# Side-chain changes in a minibinder against an NTF2 fold protein

The starting design was a 77-residue minibinder that laid three strands against an NTF2 fold domain-containing protein from Mucilaginibacter. All structures and binding outcomes here were computed, not measured.

Target: MPANEVKAYVTAGLNGQKQYPRKYPVSPIKITDEKSFVKAAEAALFPVYGEKKIKAERPYTVGNADCYWLMTGHLWSDLGGVFYIMINAKTGQVIYLTHGK

Starting design: QTLEERIERILLKSFNVLDFYVVETGDAPRFFVYYEDEDGEERDFNLVARRVGDGGRPLEDLSEDELEARIRRALEQ

Predicted structure:
Amino acid sequence: MPANEVKAYVTAGLNGQKQYPRKYPVSPIKITDEKSFVKAAEAALFPVYGEKKIKAERPYTVGNADCYWLMTGHLWSDLGGVFYIMINAKTGQVIYLTHGK
Amino acid sequence: QTLEERIERILLKSFNVLDFYVVETGDAPRFFVYYEDEDGEERDFNLVARRVGDGGRPLEDLSEDELEARIRRALEQ
């Protein structure tokens, strides 16, 4: 993911938390690289949206800036919704998650 | 007028949008949309618009009415 897109996606996650301050879980999975982040992100998304739905939006796009890790799904159509999640890897706190219905 | 600007106008005109934030990518702008449903519940939606449309017809070639209908369908799903 290009650096300017990562910055914009981090801003989107922070804006989403500010707009809808929901109580999100803390990941028990320690995030140290992309692989561990994907495991943590899936573990947070699956209970909310369903494993089958999230896996259907592979291949995932992953971005990282500082402690923020974010992931979003692939849209297989031309207009629609896919998941987005951002986690603070320093604390494990899910910052924001959403999906298109 | 860009595809992104057309979608923004439709969202503001035809939907009860409280706010939105756009991430521009090379091929697919993404809209983080915050809206209020008819029961007054705050909802959010992640809308992606790929410039290359399925069936070979680009989204930017759709009329405003066609584009609005596509967005409404996406929000209902």

The binder's first two strands faced a target helix bearing Tyr9 and Ala12. Its third strand ran from target Tyr20 to the target loop spanning Leu75 to Val82, which its second helix also reached. Each step changed binder residues in the best design so far.

## Step 1: tyrosine 21 to glutamate, glutamine 77 to leucine

Tyr21, on the first strand, rested on target Thr11 and Ala12, while terminal Gln77 grazed target Lys101. The predicted interaction suffered. Glu21 hydrogen-bonded to target Asn15, Leu77 made no lasting contact, and backbone hydrogen bonds to target Tyr20 disappeared. A charge may be unwelcome at position 21.

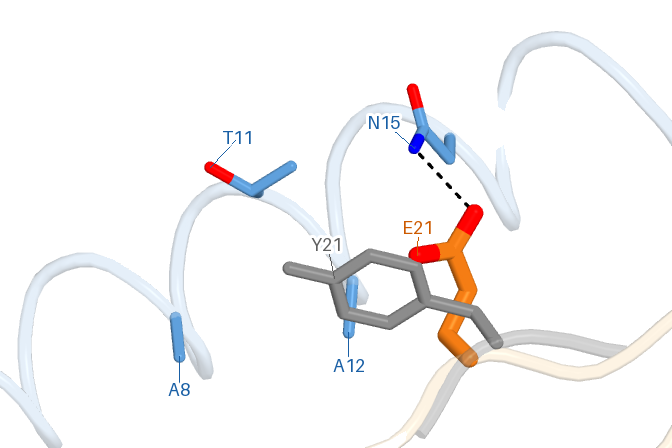
Tyrosine 21 (gray) to glutamate (orange), with target Ala8, Thr11, Ala12 and Asn15 (blue). Each close-up shows one of several predicted models, with close polar atoms joined by dashes; the text follows the consensus of the predictions, so the two can differ.

## Step 2: leucine 18 to isoleucine, arginine 43 to threonine

Leu18, on the first strand, brushed target Gln19 and Tyr20; Arg43, on the third, hydrogen-bonded to Tyr20 through its backbone. The variant's modelled association was on par with the best design so far. Both replacements kept those contacts, which probably depended little on side-chain identity.

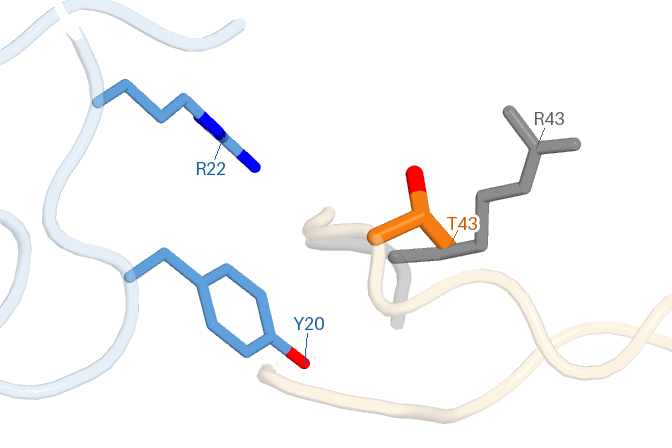
Arginine 43 to threonine, with target Tyr20 and Arg22.

## Step 3: glutamate 24 to phenylalanine, leucine 59 to tyrosine

Both residues sat in loops, Glu24 skimming target Glu5 and Leu59 lying against target Asp78 and Leu79. These changes loosened the predicted grip. Phe24 stayed peripheral, and Tyr59 added hydrogen bonds to the target backbone. Binder Arg50 stopped packing against target Leu75, possibly offsetting that gain.

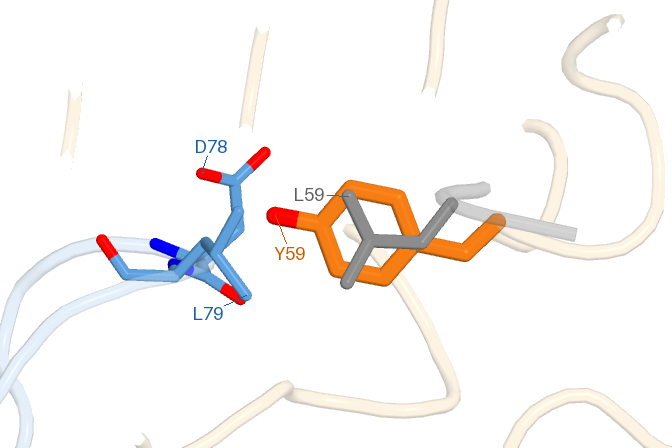
Leucine 59 to tyrosine, with target Asp78 and Leu79.

## Step 4: valine 48 to proline, arginine 70 to asparagine

Val48, on the third strand, touched target Leu75 and paired backbones with target Gly80. Arg70, on the second helix, formed a salt bridge with target Asp78. The changes were predicted to leave a far poorer binder, and no reliable placement emerged. Proline lacks an amide hydrogen and asparagine a charge, so both links may have broken.

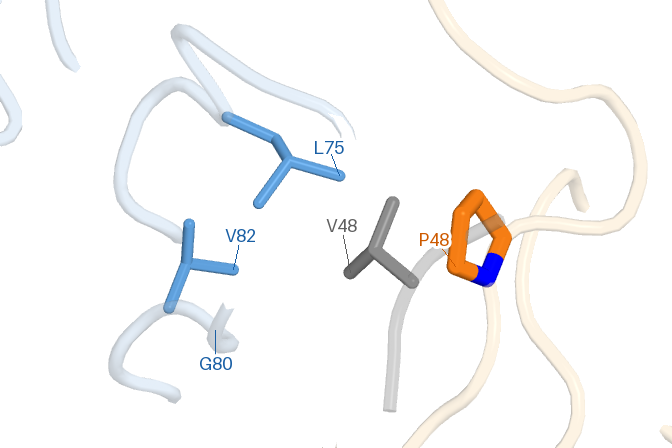
Valine 48 to proline, with target Leu75, Gly80 and Val82.

## Step 5: tyrosine 21 to arginine, leucine 59 to phenylalanine

Tyr21 lay against target Thr11 and Ala12, and Leu59 against target Asp78 and Leu79. The computed interaction suffered severely. The binder could not be placed with confidence, leaving no contacts to interpret. Charge at 21 or aromatic bulk at 59 may have contributed.

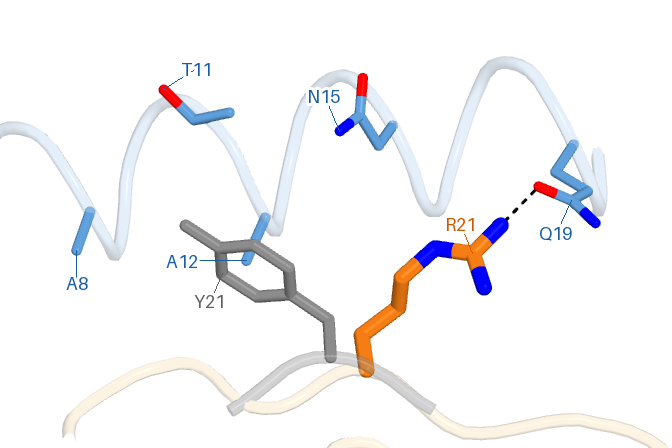
Tyrosine 21 to arginine, with target Ala8, Thr11, Ala12, Asn15 and Gln19.

## Step 6: glutamate 24 to tyrosine, leucine 47 to alanine

Glu24 scarcely reached target Glu5, whereas third-strand Leu47 covered target Leu79 and Gly80. Predicted association was disfavored relative to the best design so far. Tyr24 found no stable partner, and Ala47 only grazed target Gly80 and Gly81, suggesting that useful nonpolar packing had been removed.

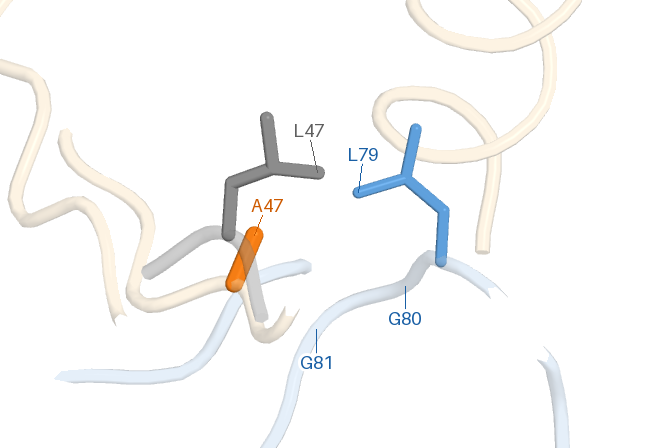
Leucine 47 to alanine, with target Leu79, Gly80 and Gly81.

## Step 7: arginine 43 to leucine, arginine 70 to isoleucine

The Arg43 backbone bonded to target Tyr20, and Arg70 paired with target Asp78. Replacing both weakened the modelled grip. Leu43 kept the backbone bond, while Ile70 settled against target Leu79. The lost salt bridge was the likelier cost.

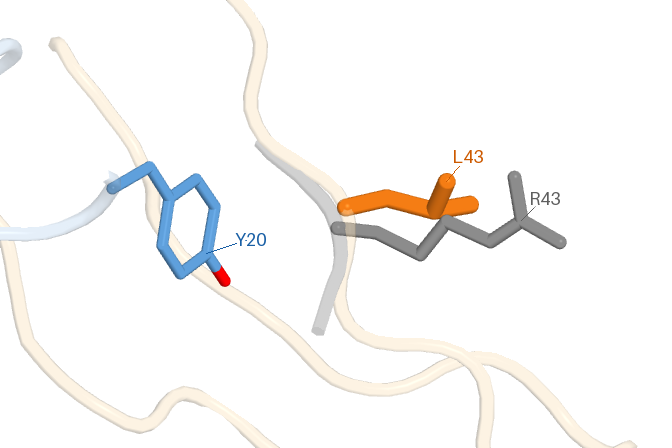
Arginine 43 to leucine, with target Tyr20.

## Step 8: glutamate 42 to valine, arginine 43 to glutamate

These third-strand neighbors both met target Tyr20, through packing and a backbone hydrogen bond respectively. The pair was predicted to make a better binder and was carried forward. Both new residues touched the target only lightly, so local contacts did not explain the gain. A shift in seating may have helped, since binder Asp19, Tyr35 and Asn46 gained hydrogen bonds to target Gln19, Lys101 and His99, respectively.

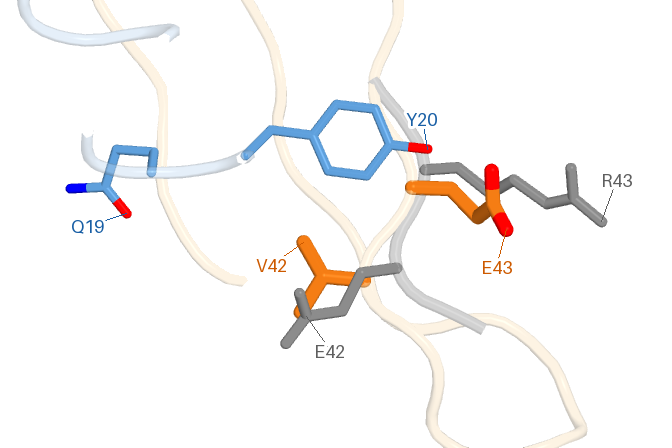
Glutamate 42 to valine and arginine 43 to glutamate, with target Gln19 and Tyr20.

## Step 9: tyrosine 21 to asparagine, aspartate 54 to leucine

Tyr21 still rested on target Thr11 and Ala12, and loop residue Asp54 just reached target Trp76. The predicted interaction benefited, and both changes were kept. Neutral Asn21 only skimmed the target helix. Leu54 packed against target Trp76 and Ser77, and its backbone bonded to target Asp78. Adding nonpolar surface while removing a negative charge near Asp78 plausibly helped.

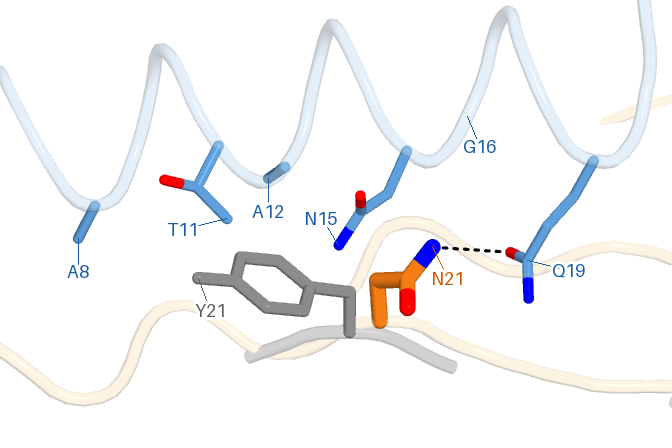
Tyrosine 21 to asparagine, with target Ala8, Thr11, Ala12, Asn15, Gly16 and Gln19.

## Step 10: aspartate 19 to lysine, phenylalanine 32 to tryptophan

First-strand Asp19 now hydrogen-bonded to target Tyr20, and second-strand Phe32 nestled among target Tyr9, Ala12, Tyr84, Tyr96 and Thr98. The variant's computed association was less favorable. Lys19 touched target Gln19 instead, and Trp32 exchanged target Tyr9 for Gly13. Binder Arg30 lost target Thr72, perhaps because the larger ring disturbed the strand's seating.

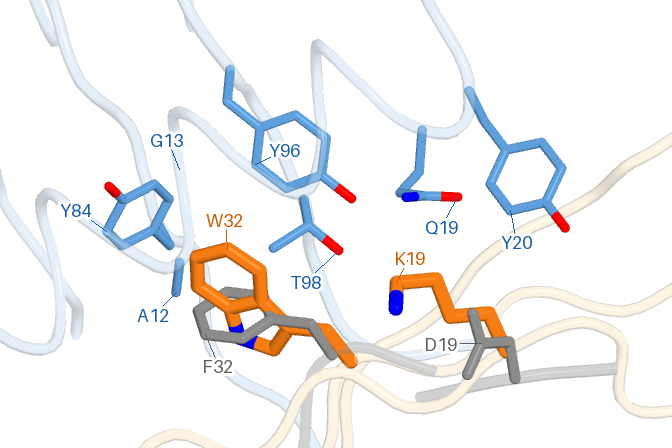
Aspartate 19 to lysine and phenylalanine 32 to tryptophan, with target residues including Gly13, Gln19, Tyr20 and Tyr84.

## Step 11: arginine 9 to lysine, aspartate 19 to alanine

Arg9, on the first helix, had no persistent target contact; Asp19 bonded to target Tyr20. The changes left the predicted grip unchanged. Lys9 remained unengaged and Ala19 merely brushed target Gln19, suggesting that the aspartate's bond was dispensable.

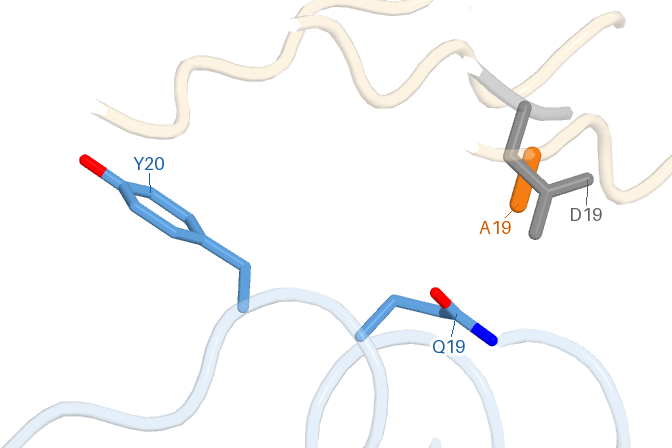
Aspartate 19 to alanine, with target Gln19 and Tyr20.

## Step 12: valine 48 to tyrosine, arginine 50 to lysine

Val48 met target Leu75 and Gly80, while loop residue Arg50 bonded to the backbone of target Leu75, Ser77 and Asp78. A far poorer binder was predicted. Tyr48 kept valine's contacts, but Lys50 lost the Ser77 bond, and binder Leu54 its bond to Asp78. Tyrosine's bulk or lysine's more limited hydrogen bonding may have spoiled the fit.

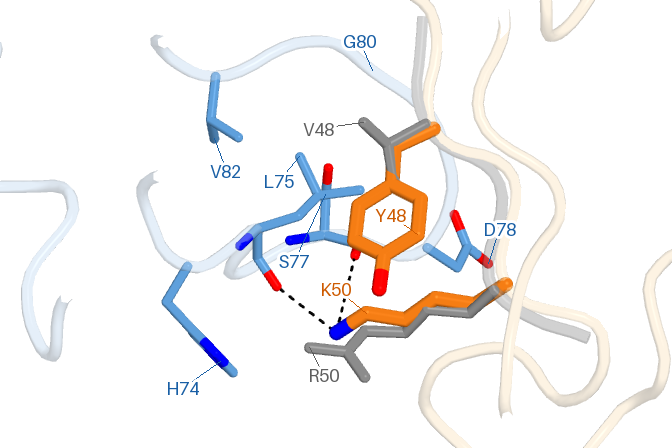
Valine 48 to tyrosine and arginine 50 to lysine, with target residues including Leu75, Ser77, Asp78 and Gly80.

## Step 13: phenylalanine 32 to valine, leucine 75 to phenylalanine

Phe32 occupied the target's tyrosine-rich patch, and the binder's own Leu75, on the second helix, leaned on target Lys101. The modelled interaction suffered. Val32 retained only target Tyr96, and Phe75 hardly reached Lys101. Valine was probably too small for the patch.

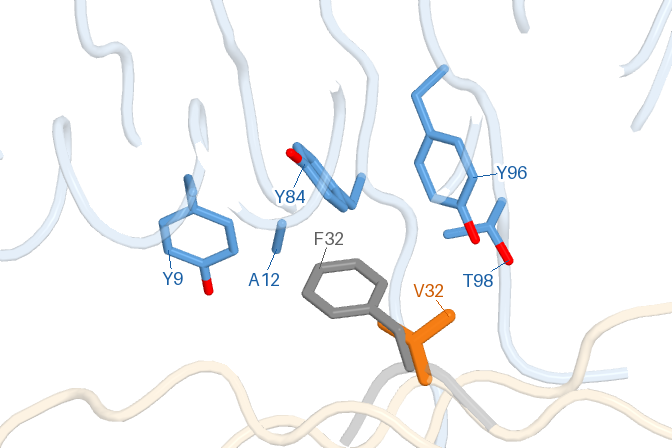
Phenylalanine 32 to valine, with target Tyr9, Ala12, Tyr84, Tyr96 and Thr98.

## Step 14: asparagine 46 to leucine, glycine 53 to asparagine

Third-strand Asn46 hydrogen-bonded to the backbone of target Val82 and His99; loop residue Gly53 grazed target Asp78. Predicted association was strongly disfavored relative to the best design so far. Asn53 stayed marginal, while Leu46 packed against target Val82 and Tyr84 but made neither bond. Its nonpolar side chain may have left the target backbone without a polar partner.

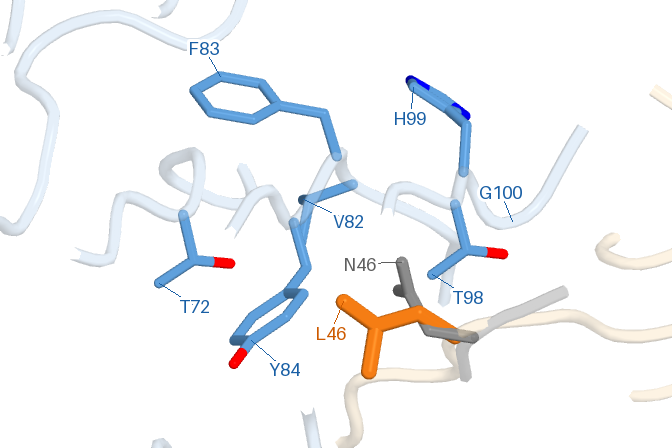
Asparagine 46 to leucine, with target residues including Val82, Tyr84 and His99.

## Step 15: arginine 30 to phenylalanine, leucine 47 to phenylalanine

Second-strand Arg30 packed against and hydrogen-bonded to target Tyr9 and Thr72, while Leu47 covered target Leu79 and Gly80. The changes improved the predicted grip and were carried forward. Phe30 gave up the bonds but extended its packing to target Val82 and Tyr84; Phe47 kept leucine's partners. Broader nonpolar contact likely helped, though neither change was tried alone.

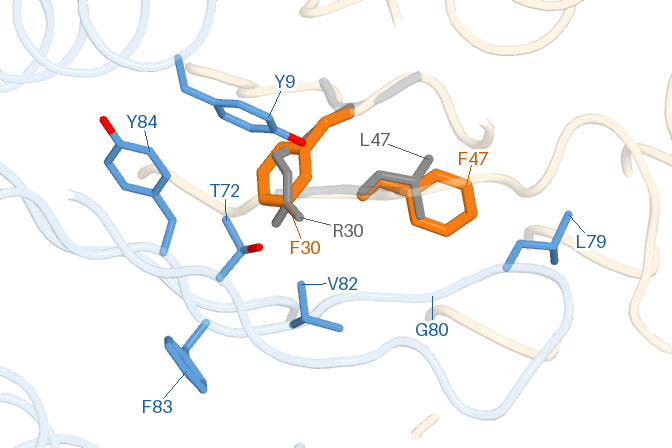
Arginine 30 and leucine 47 to phenylalanine, with target residues including Tyr9, Thr72, Leu79, Val82 and Tyr84.

## Step 16: alanine 28 to glutamine, arginine 72 to lysine

Neither Ala28, in a loop, nor Arg72, on the second helix, consistently touched the target. Binding was predicted to stay about the same, and the changes were not kept. Gln28 brushed target Tyr9 and Leu75, and Lys72 remained unengaged, so both probably lay too far out to matter.

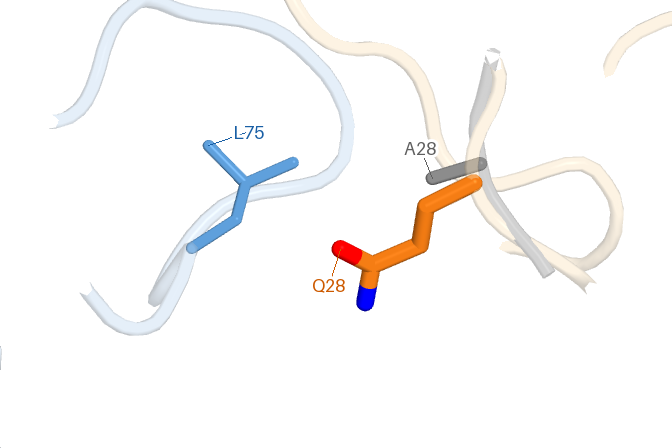
Alanine 28 to glutamine, with target Leu75.

## The final design and what the target favors

The best design came from step 15 and was predicted to bind far better than the start, with a confidently modelled interface. It carried Asn21, Phe30, Val42, Glu43, Phe47 and Leu54.

Final design: QTLEERIERILLKSFNVLDFNVVETGDAPFFFVYYEDEDGEVEDFNFVARRVGLGGRPLEDLSEDELEARIRRALEQ

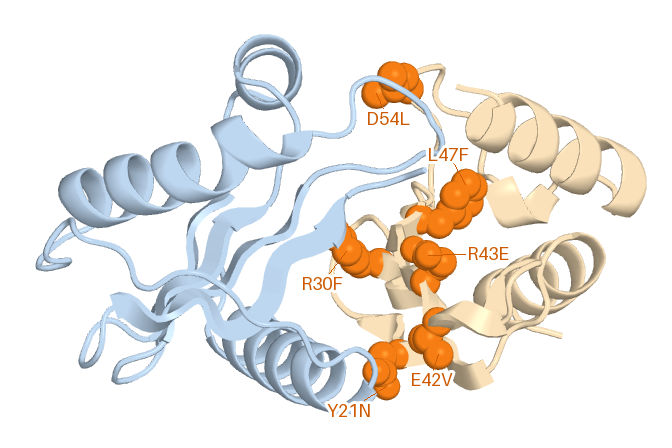
The final complex, with the target pale blue, the binder pale orange and the changed side chains as orange spheres.

Because changes came in pairs, preferences at single positions remain inferences. The predictions favored phenylalanine at binder positions 30 and 32, against the target's tyrosine-rich patch, and substantial nonpolar side chains at 47 and 54, along the target loop around Leu79. They also favored a polar framework: Asn46 and Arg50 bonding to the target backbone, compact Val48 pairing backbones with target Gly80, and Arg70 bridging to target Asp78.

The disfavored variants suggested avoiding charge at binder position 21, tryptophan or valine at 32, leucine at 46, alanine at 47, proline or tyrosine at 48, lysine at 50, aromatic rings at 59 and loss of the positive charge at 70.